Minibinder variants against a DUF1893 domain-containing protein

The target was a DUF1893 domain-containing protein from Bacillota.

Target sequence: MKDIDIAKELLVKEDLALVAVKNGEVVFKSKDKGIKPMYILATEMKARSYDASLADRVIGKGAAILCTYIGIKEVYGELISEGGLSILEEYKIPYTMDRSCSYIKNRDKTDYCPIEKLSLDTKDPIVLLQRIKEFFISINNN

Starting binder sequence: MRREERKRKIEMFIAIFGGGDEEEFRQLANALGPLSDEEYEELYEIFKDSPEAREFLRWYFENN

Predicted structure:
């Protein structure tokens, strides 16, 4: 069973938001929505996640940029935005998906995805990570 | 804090956490500072299409 098939199966069976599998073993799984699980992979588990296969409910441009930074081998997204697809294709990360969209709306069909706004003017993962880090600092210092 | 800065903080919070738990809501509330009734109502309307943001705002109203 390929790593990506293991990741997809767990995503559904355990009702997860994100699963990463490497060499037949789960290296990360999370039910947390948003970009936070991908941020943790990128900042705290980058070496363990290098060359992993990743399944995610929603992959936007920001998540795809972080996949390039981590060195993800291949991805599955239930939904991948056009911005996410553009990044995955440019960096030659193989992908499959159920659906695509022009930009990410949350699963409750709201009109915007703030993380897409954060990544609109950059493809640099270091810039993106710094913006997310600055937000964490802004809410923890109060 | 200006309305645009508050709007941005809520947007970023939802993008990063996908919602949030009570501790995370308290962090956001502290960072936003006190809201007048008018400021609260304005934010609630701005986020009419974000159930996650409105969940935070309802929590804020009940706890502040």
């Amino acid at each position: 069973m390929k790593d990506i098939d293991i990741a997809k199966e767990l995503l559904v069976k355990e009702d997860l938001a994100l699963v990463a599998v490497k060499n037949g073993e789960v290296v990360f799984k999370s039910k947390d929505k948003g970009i936070k699980p991908m941020y943790i992979l990128a900042t705290e588990m980058k070496a363990r996640s290098y060359d992993a296969s990743l399944a995610d409910r929603v992959i936007g441009k920001g998540a795809a940029i972080l996949c390039t930074y981590i060195g993800i081998k291949e991805v599955y997204g239930e939904l991948i935005s056009e911005g996410g697809l553009s990044i995955l294709e440019e960096y030659k990360i193989p992908y499959t998906m159920d659906r695509s969209c022009s930009y990410i709306k949350n699963r409750d069909k709201t009109d915007y995805c703030p993380i897409e706004k954060l990544s609109l003017d950059t493809k640099d993962p270091i810039v993106l990570l710094q913006r997310i880090k600055e937000f964490f600092i802004s809410i923890n210092n109060n | 804090m200006r309305r645009e800065e508050r709007k941005r903080k809520i947007e970023m919070f939802i993008a990063i956490f996908g919602g949030g738990d009570e501790e995370e809501f308290r962090q956001l509330a502290n960072a936003l500072g006190p809201l007048s009734d008018e400021e609260y109502e304005e934010l609630y309307e701005i986020f009419k299409d974000s159930p996650e943001a409105r969940e935070f705002l309802r929590w804020y109203f009940e706890n502040n």

All structures and effects on binding were computed from a model's assessment of the interface, and none was measured.

Round 1. Carrying D49H, the design was predicted to be a much weaker binder than the starting sequence, which remained the incumbent. D49 lay in the binder loop leading into helix 4 and had no stable contact with the target, yet with histidine there the model could not place the binder reliably. No lost contact explained this, although the small, acidic side chain may have helped to shape the loop.

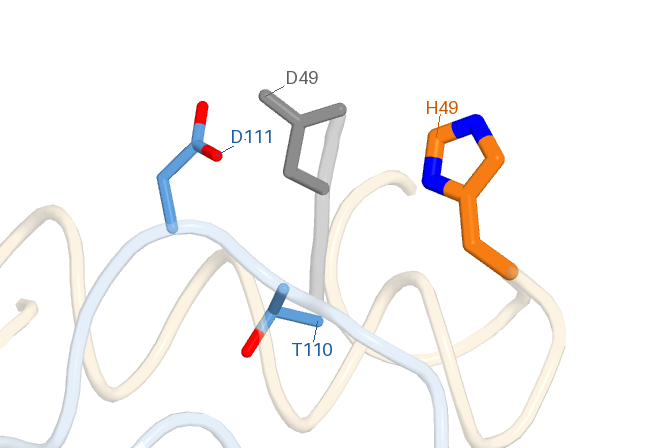
D49H overlaid on the incumbent's pose near target T110 and D111, with the old side chain in gray, the new one in orange and target residues in blue. Each close-up shows one of several predicted models, with close polar atoms joined by dashes; the description keeps to bonds found in a majority of the models.

Round 2. With G18Y and D49N in place, predicted engagement of the target fell far below the incumbent's. G18, in the loop after binder helix 1, had only grazed target K33 and G34, and D49 had no regular partner. The double mutant had no well-defined binding mode and was dropped. Tyrosine may have been too bulky for the turn, but its effect could not be separated from the loss of charge at position 49.

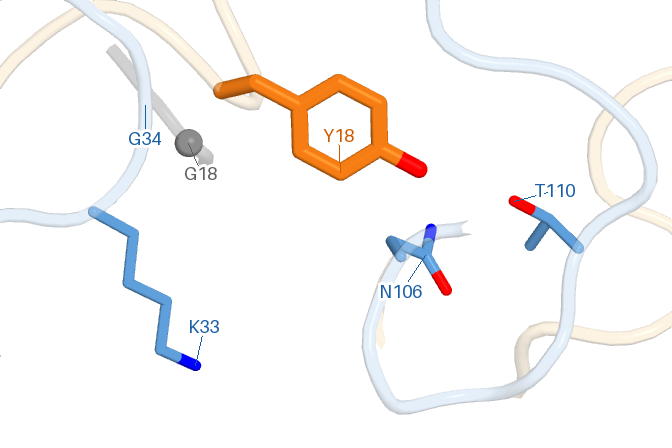
G18Y overlaid on the incumbent's pose, with target K33, G34, N106 and T110.

Round 3. The binder bearing P51K was predicted to hold the target better than the incumbent did. Neither proline nor lysine at this site, the start of binder helix 4, made a lasting target contact. Elsewhere, binder Q27 gained packing against target I139, while binder E11 came close to target D108, a normally unfavorable pairing of like charges. These mixed changes gave no clear reason for the gain. P51K was carried forward.

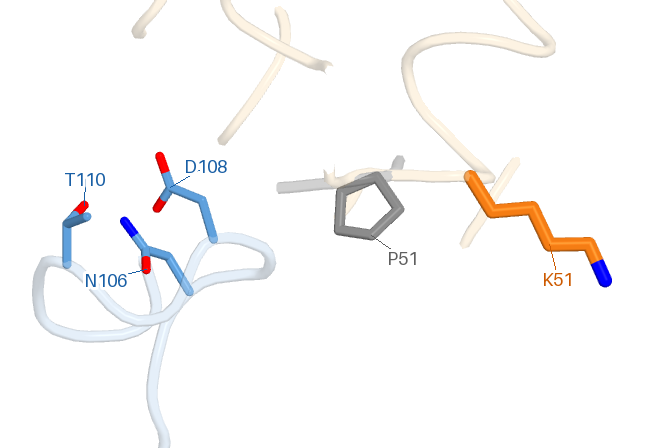
P51K, shown with target N106, D108 and T110.

Round 4. Against the incumbent, A15L was predicted to leave a far poorer binder. A15, in binder helix 1, had formed a backbone-to-backbone hydrogen bond with target I35 and rested against target P114. With leucine, the complex could not be modelled with confidence, and the mutation was not kept. The larger side chain may have lacked room beside P114 in the orientation this incumbent adopted.

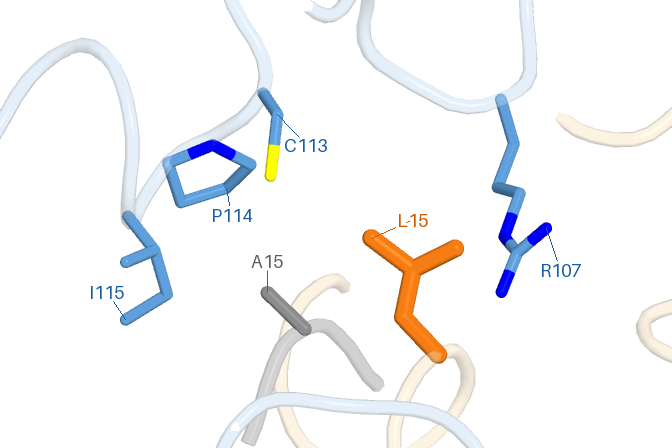
A15L overlaid on the incumbent's pose, with target R107, C113, P114 and I115.

Round 5. Per the model, G18D with Q27A probably impaired recognition of the target severely. Binder G18 had lightly contacted target K33 and G34, while Q27, in binder helix 2, had packed against target I139 and hydrogen-bonded to target N140. The variant found no dependable position and was discarded. Alanine cannot form a side-chain hydrogen bond, and aspartate restricts a backbone more than glycine does, so either mutation could have been responsible.

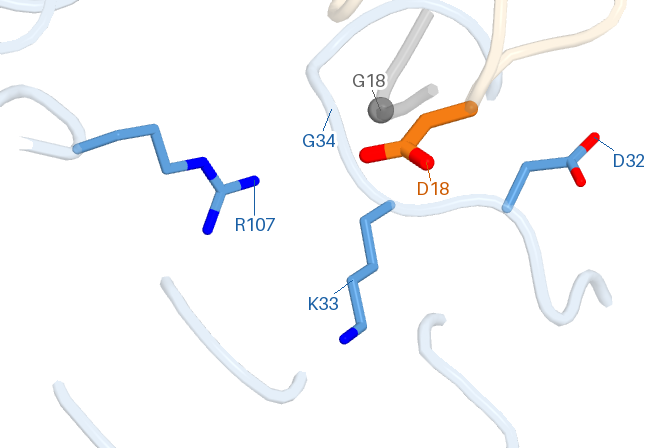
G18D overlaid on the incumbent's pose, with target D32, K33, G34 and R107.

Round 6. For N30R together with D49Y, predicted binding suffered greatly. N30, in binder helix 2, had only brushed target N142, and binder D49 lay against target D108 in this incumbent. Removing an acid from beside another acid might have seemed helpful, but the variant's placement was uncertain and its contacts could not be read. Neither mutation could be blamed alone, and the incumbent stood.

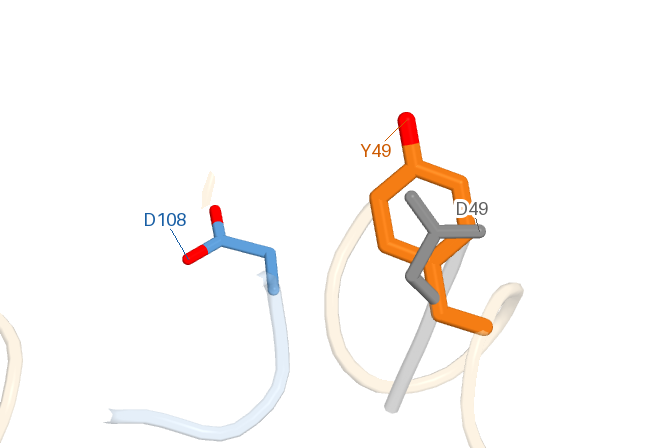
D49Y overlaid on the incumbent's pose, with target D108.

Round 7. Carrying F17Q, the design was expected to bind far more weakly than the incumbent. F17, at the end of binder helix 1, had nestled against target K36, F136 and I139. Together, a lysine's aliphatic stem, an aromatic ring and a branched hydrocarbon offer a largely nonpolar surface, which polar glutamine probably covered poorly. No convincing complex emerged, and F17 was retained.

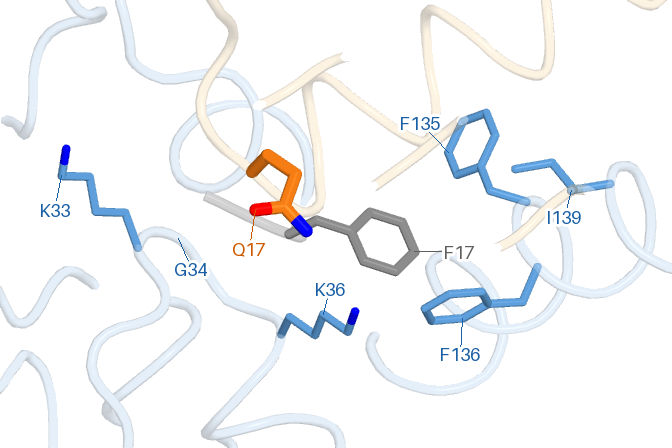
F17Q, shown with target K33, G34, K36, F135, F136 and I139.

Round 8. With M12W in place, the target was engaged better in the model than by the incumbent. M12, in binder helix 1, had touched target P114, L118 and F135. Tryptophan gave up P114, kept the other two and reached target L128, R131 and I132, suggesting that its broad ring covered this mostly hydrophobic patch more fully. The binder also shifted. Its K9 gained a hydrogen bond to target S138, its I16 met target I132, and its A15 moved from target P114 to L118. Binder F13 lost contact with target I139, and binder E11 drew away from the like charge of target D108. M12W joined P51K in the incumbent.

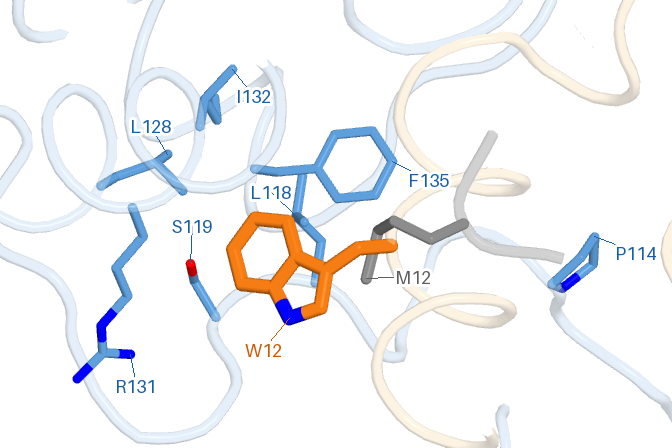
M12W, shown with target P114, L118, S119, L128, R131, I132 and F135.

Round 9. The binder bearing A15L and K51P was predicted to adhere to the target better than the incumbent did. Binder L15 preserved the backbone hydrogen bond to target I35 and packed against that residue, whereas alanine had leaned on target L118. Position 51 returned to its starting proline, still without a stable target contact. Leucine had fared badly in round 4, so the shift that accompanied W12 may have made room for it, although the gain could not be assigned to either mutation alone. Both were carried forward.

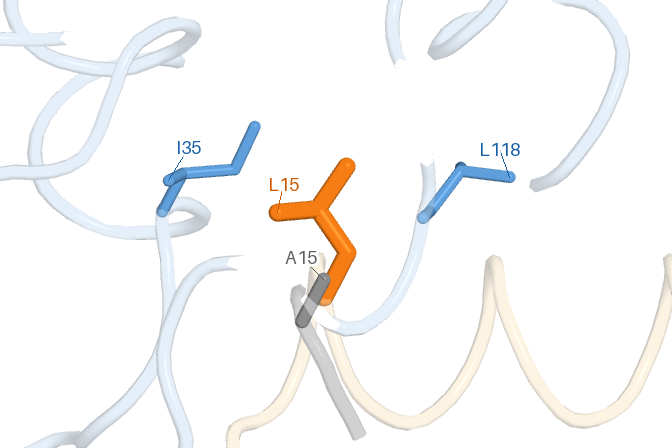
A15L, shown with target I35 and L118.

Round 10. Relative to the new incumbent, D49G was predicted to give a much poorer binder. Binder D49 now rested on target Y112, and with glycine the model no longer settled on a binding mode. Removing the side chain may have cost that contact and loosened the loop. A role in loop shape would also fit round 1, where replacement was harmful with no contact to lose. D49 was kept.

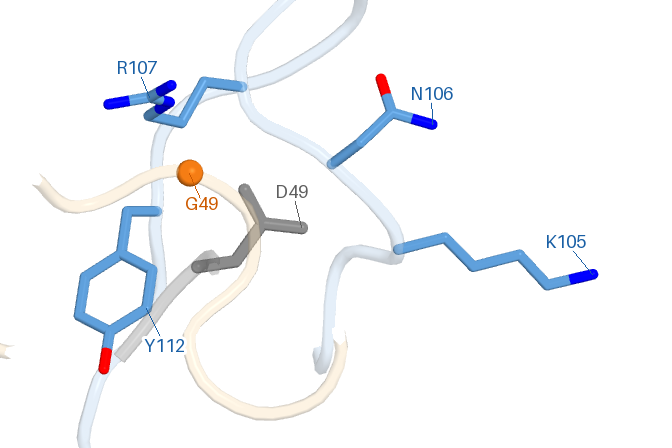
D49G overlaid on the incumbent's pose, with target K105, N106, R107 and Y112.

Round 11. According to the model, F17M probably caused a large loss of target recognition. Binder F17 still lay against target K36, F136 and I139, whereas the methionine variant could not be positioned reliably and was set aside. Hydrophobicity alone thus seemed insufficient here, perhaps because a slim, flexible chain could not replace the flat face of a ring.

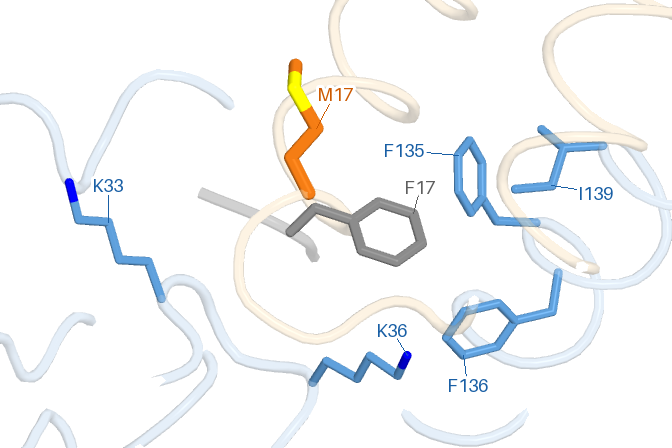
F17M overlaid on the incumbent's pose, with target K33, K36, F135, F136 and I139.

Round 12. When F17Q was made in this incumbent, predicted binding deteriorated sharply. As in round 7, the ring's contacts with target K36, F136 and I139 gave way to an ill-defined complex. The packing supplied by binder W12 and L15 apparently could not compensate for a polar residue at position 17, and the incumbent was unchanged.

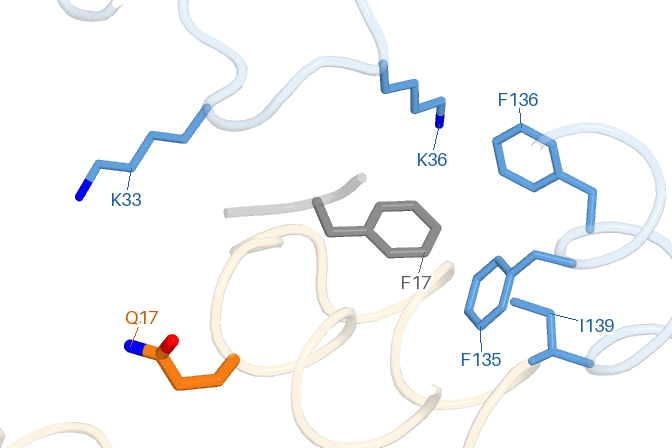
F17Q overlaid on the incumbent's pose, with target K33, K36, F135, F136 and I139.

Round 13. Carrying F17W, the design was computed to be a far weaker binder than the incumbent. Tryptophan preserved aromatic character but yielded no trustworthy arrangement against target K36, F136 and I139, so phenylalanine stayed. Taken with glutamine and methionine, this suggested that the site depended on the size and shape of a single phenyl ring.

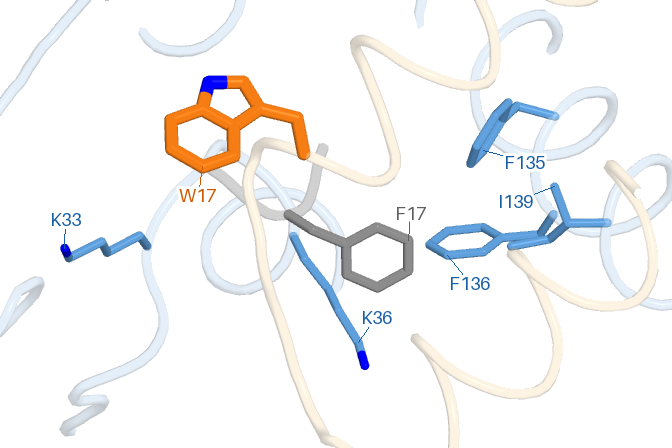
F17W overlaid on the incumbent's pose, with target K33, K36, F135, F136 and I139.

Round 14. With L15N and I16M in place, modelled engagement was far worse than the incumbent's. Both helix 1 residues had made backbone hydrogen bonds to target I35, and binder I16 made another to target K36. L15 had also packed against target I35, and I16 against target I132, F135 and F136. The variant lacked a credible docked position and was rejected. Added polarity at 15 or lost branching at 16 may have disturbed the packing that kept the backbones aligned, but the two were not tested separately.

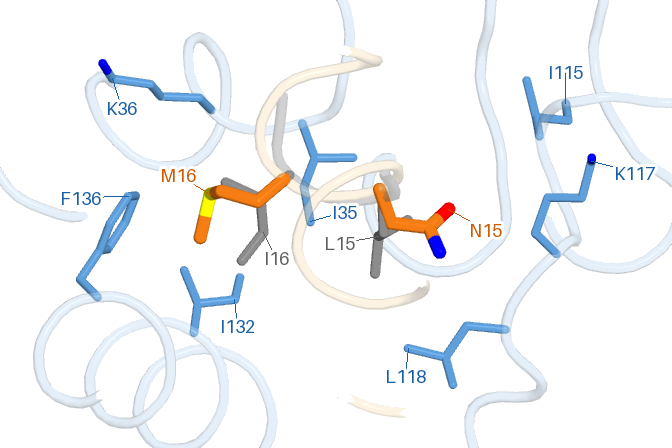
L15N and I16M overlaid on the incumbent's pose, with target I35, K36, L118, I132 and F136 among the residues drawn.

Round 15. The binder bearing K9L and W12N was predicted to hold the target far less well than the incumbent did. In binder helix 1, L9 kept lysine's contact with target F135 but lost its hydrogen bond to target S138. Binder N12 touched F135 and hydrogen-bonded to target R131, but no longer reached target L118, L120 and L128. Binder Q27 also lost target I139 and N140, while binder E52 gained contact with target P114. Uncovering the leucine patch was a plausible cause, consistent with round 8, though K9L may have contributed. Neither mutation was kept.

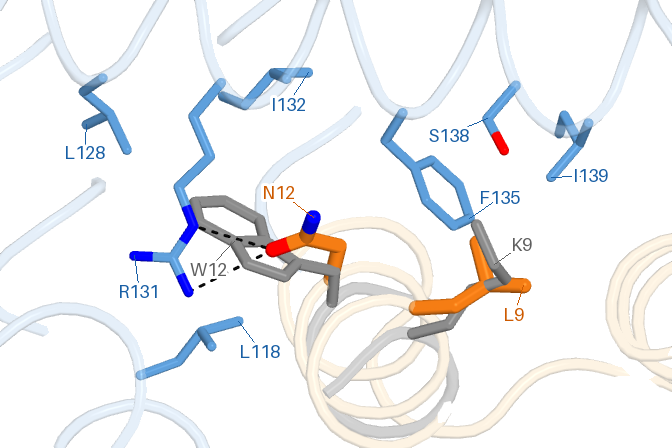
K9L and W12N, shown with target L118, L128, R131, I132, F135, S138 and I139.

Round 16. Against the incumbent, S50D was predicted to produce a much poorer binder. S50, in the loop before binder helix 4, had contacted target K117. An aspartate might have paired with that lysine, but the model gave no reliable complex, and serine was retained. The contacts did not explain the loss; a further negative charge near binder D49 and E52 may have altered the loop.

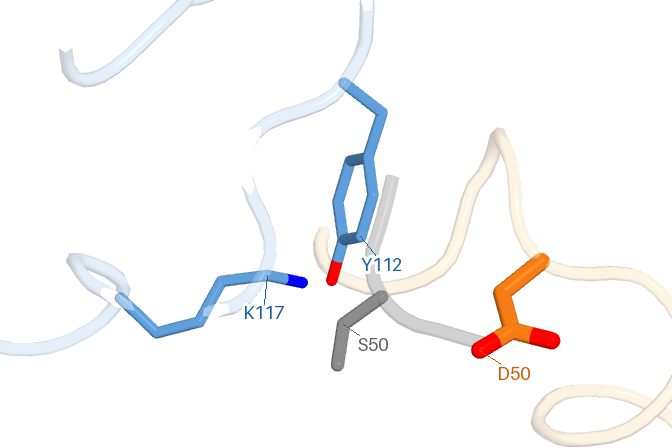
S50D overlaid on the incumbent's pose, with target Y112 and K117.

Round 17. Per the model, G18Q probably weakened recognition of the target greatly. Binder G18 had only skimmed target K33 and G34, yet glutamine left the binder without a clear placement, and the incumbent was kept. This single mutation agreed with the paired ones in rounds 2 and 5. The turn probably needed either glycine's backbone freedom or the absence of a side chain so near the target loop.

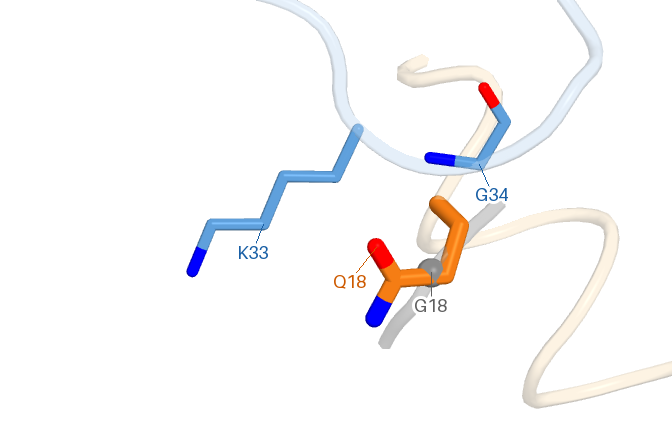
G18Q overlaid on the incumbent's pose, with target K33 and G34.

The best design was the incumbent from round 9, which differed from the start by M12W and A15L. It was predicted to bind far better than the starting sequence, and its interface was modelled with confidence.

Final binder sequence: MRREERKRKIEWFILIFGGGDEEEFRQLANALGPLSDEEYEELYEIFKDSPEAREFLRWYFENN

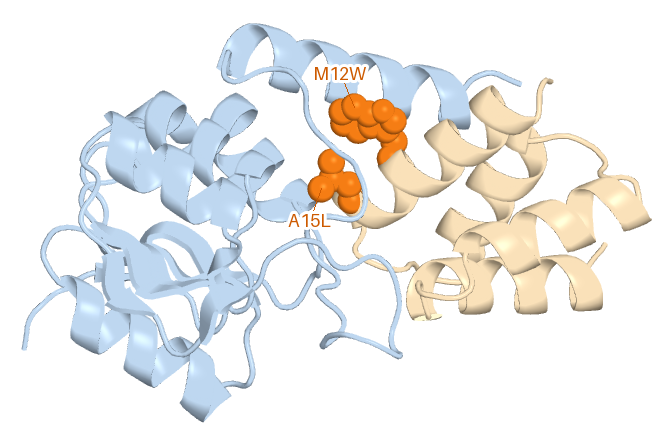
The final complex, with the target in pale blue, the binder in pale orange and the side chains changed by M12W and A15L as orange spheres.

Overall, the predictions favored a binder whose helix 1 laid well-fitted nonpolar side chains against the target's helical surface around F135. Position 12 did best with tryptophan, which spanned target L118, L120, L128, R131 and F135. Position 17 called for phenylalanine against target K36, F136 and I139. Between them, the branched hydrophobic residues L15 and I16 combined packing with backbone hydrogen bonds to target I35 and, for I16, K36, although leucine at 15 was favored only alongside W12 and P51. Binder K9 and Q27 added hydrogen bonds to target S138 and N140, respectively, but neither was tested alone.

The predictions argued against polar, flexible or larger replacements for binder F17 and, less directly, against asparagine at positions 12 and 15. They also favored leaving binder loop residues G18, D49 and S50 as they were. These made only modest contact with the target, yet every variant that altered one was predicted to bind far worse.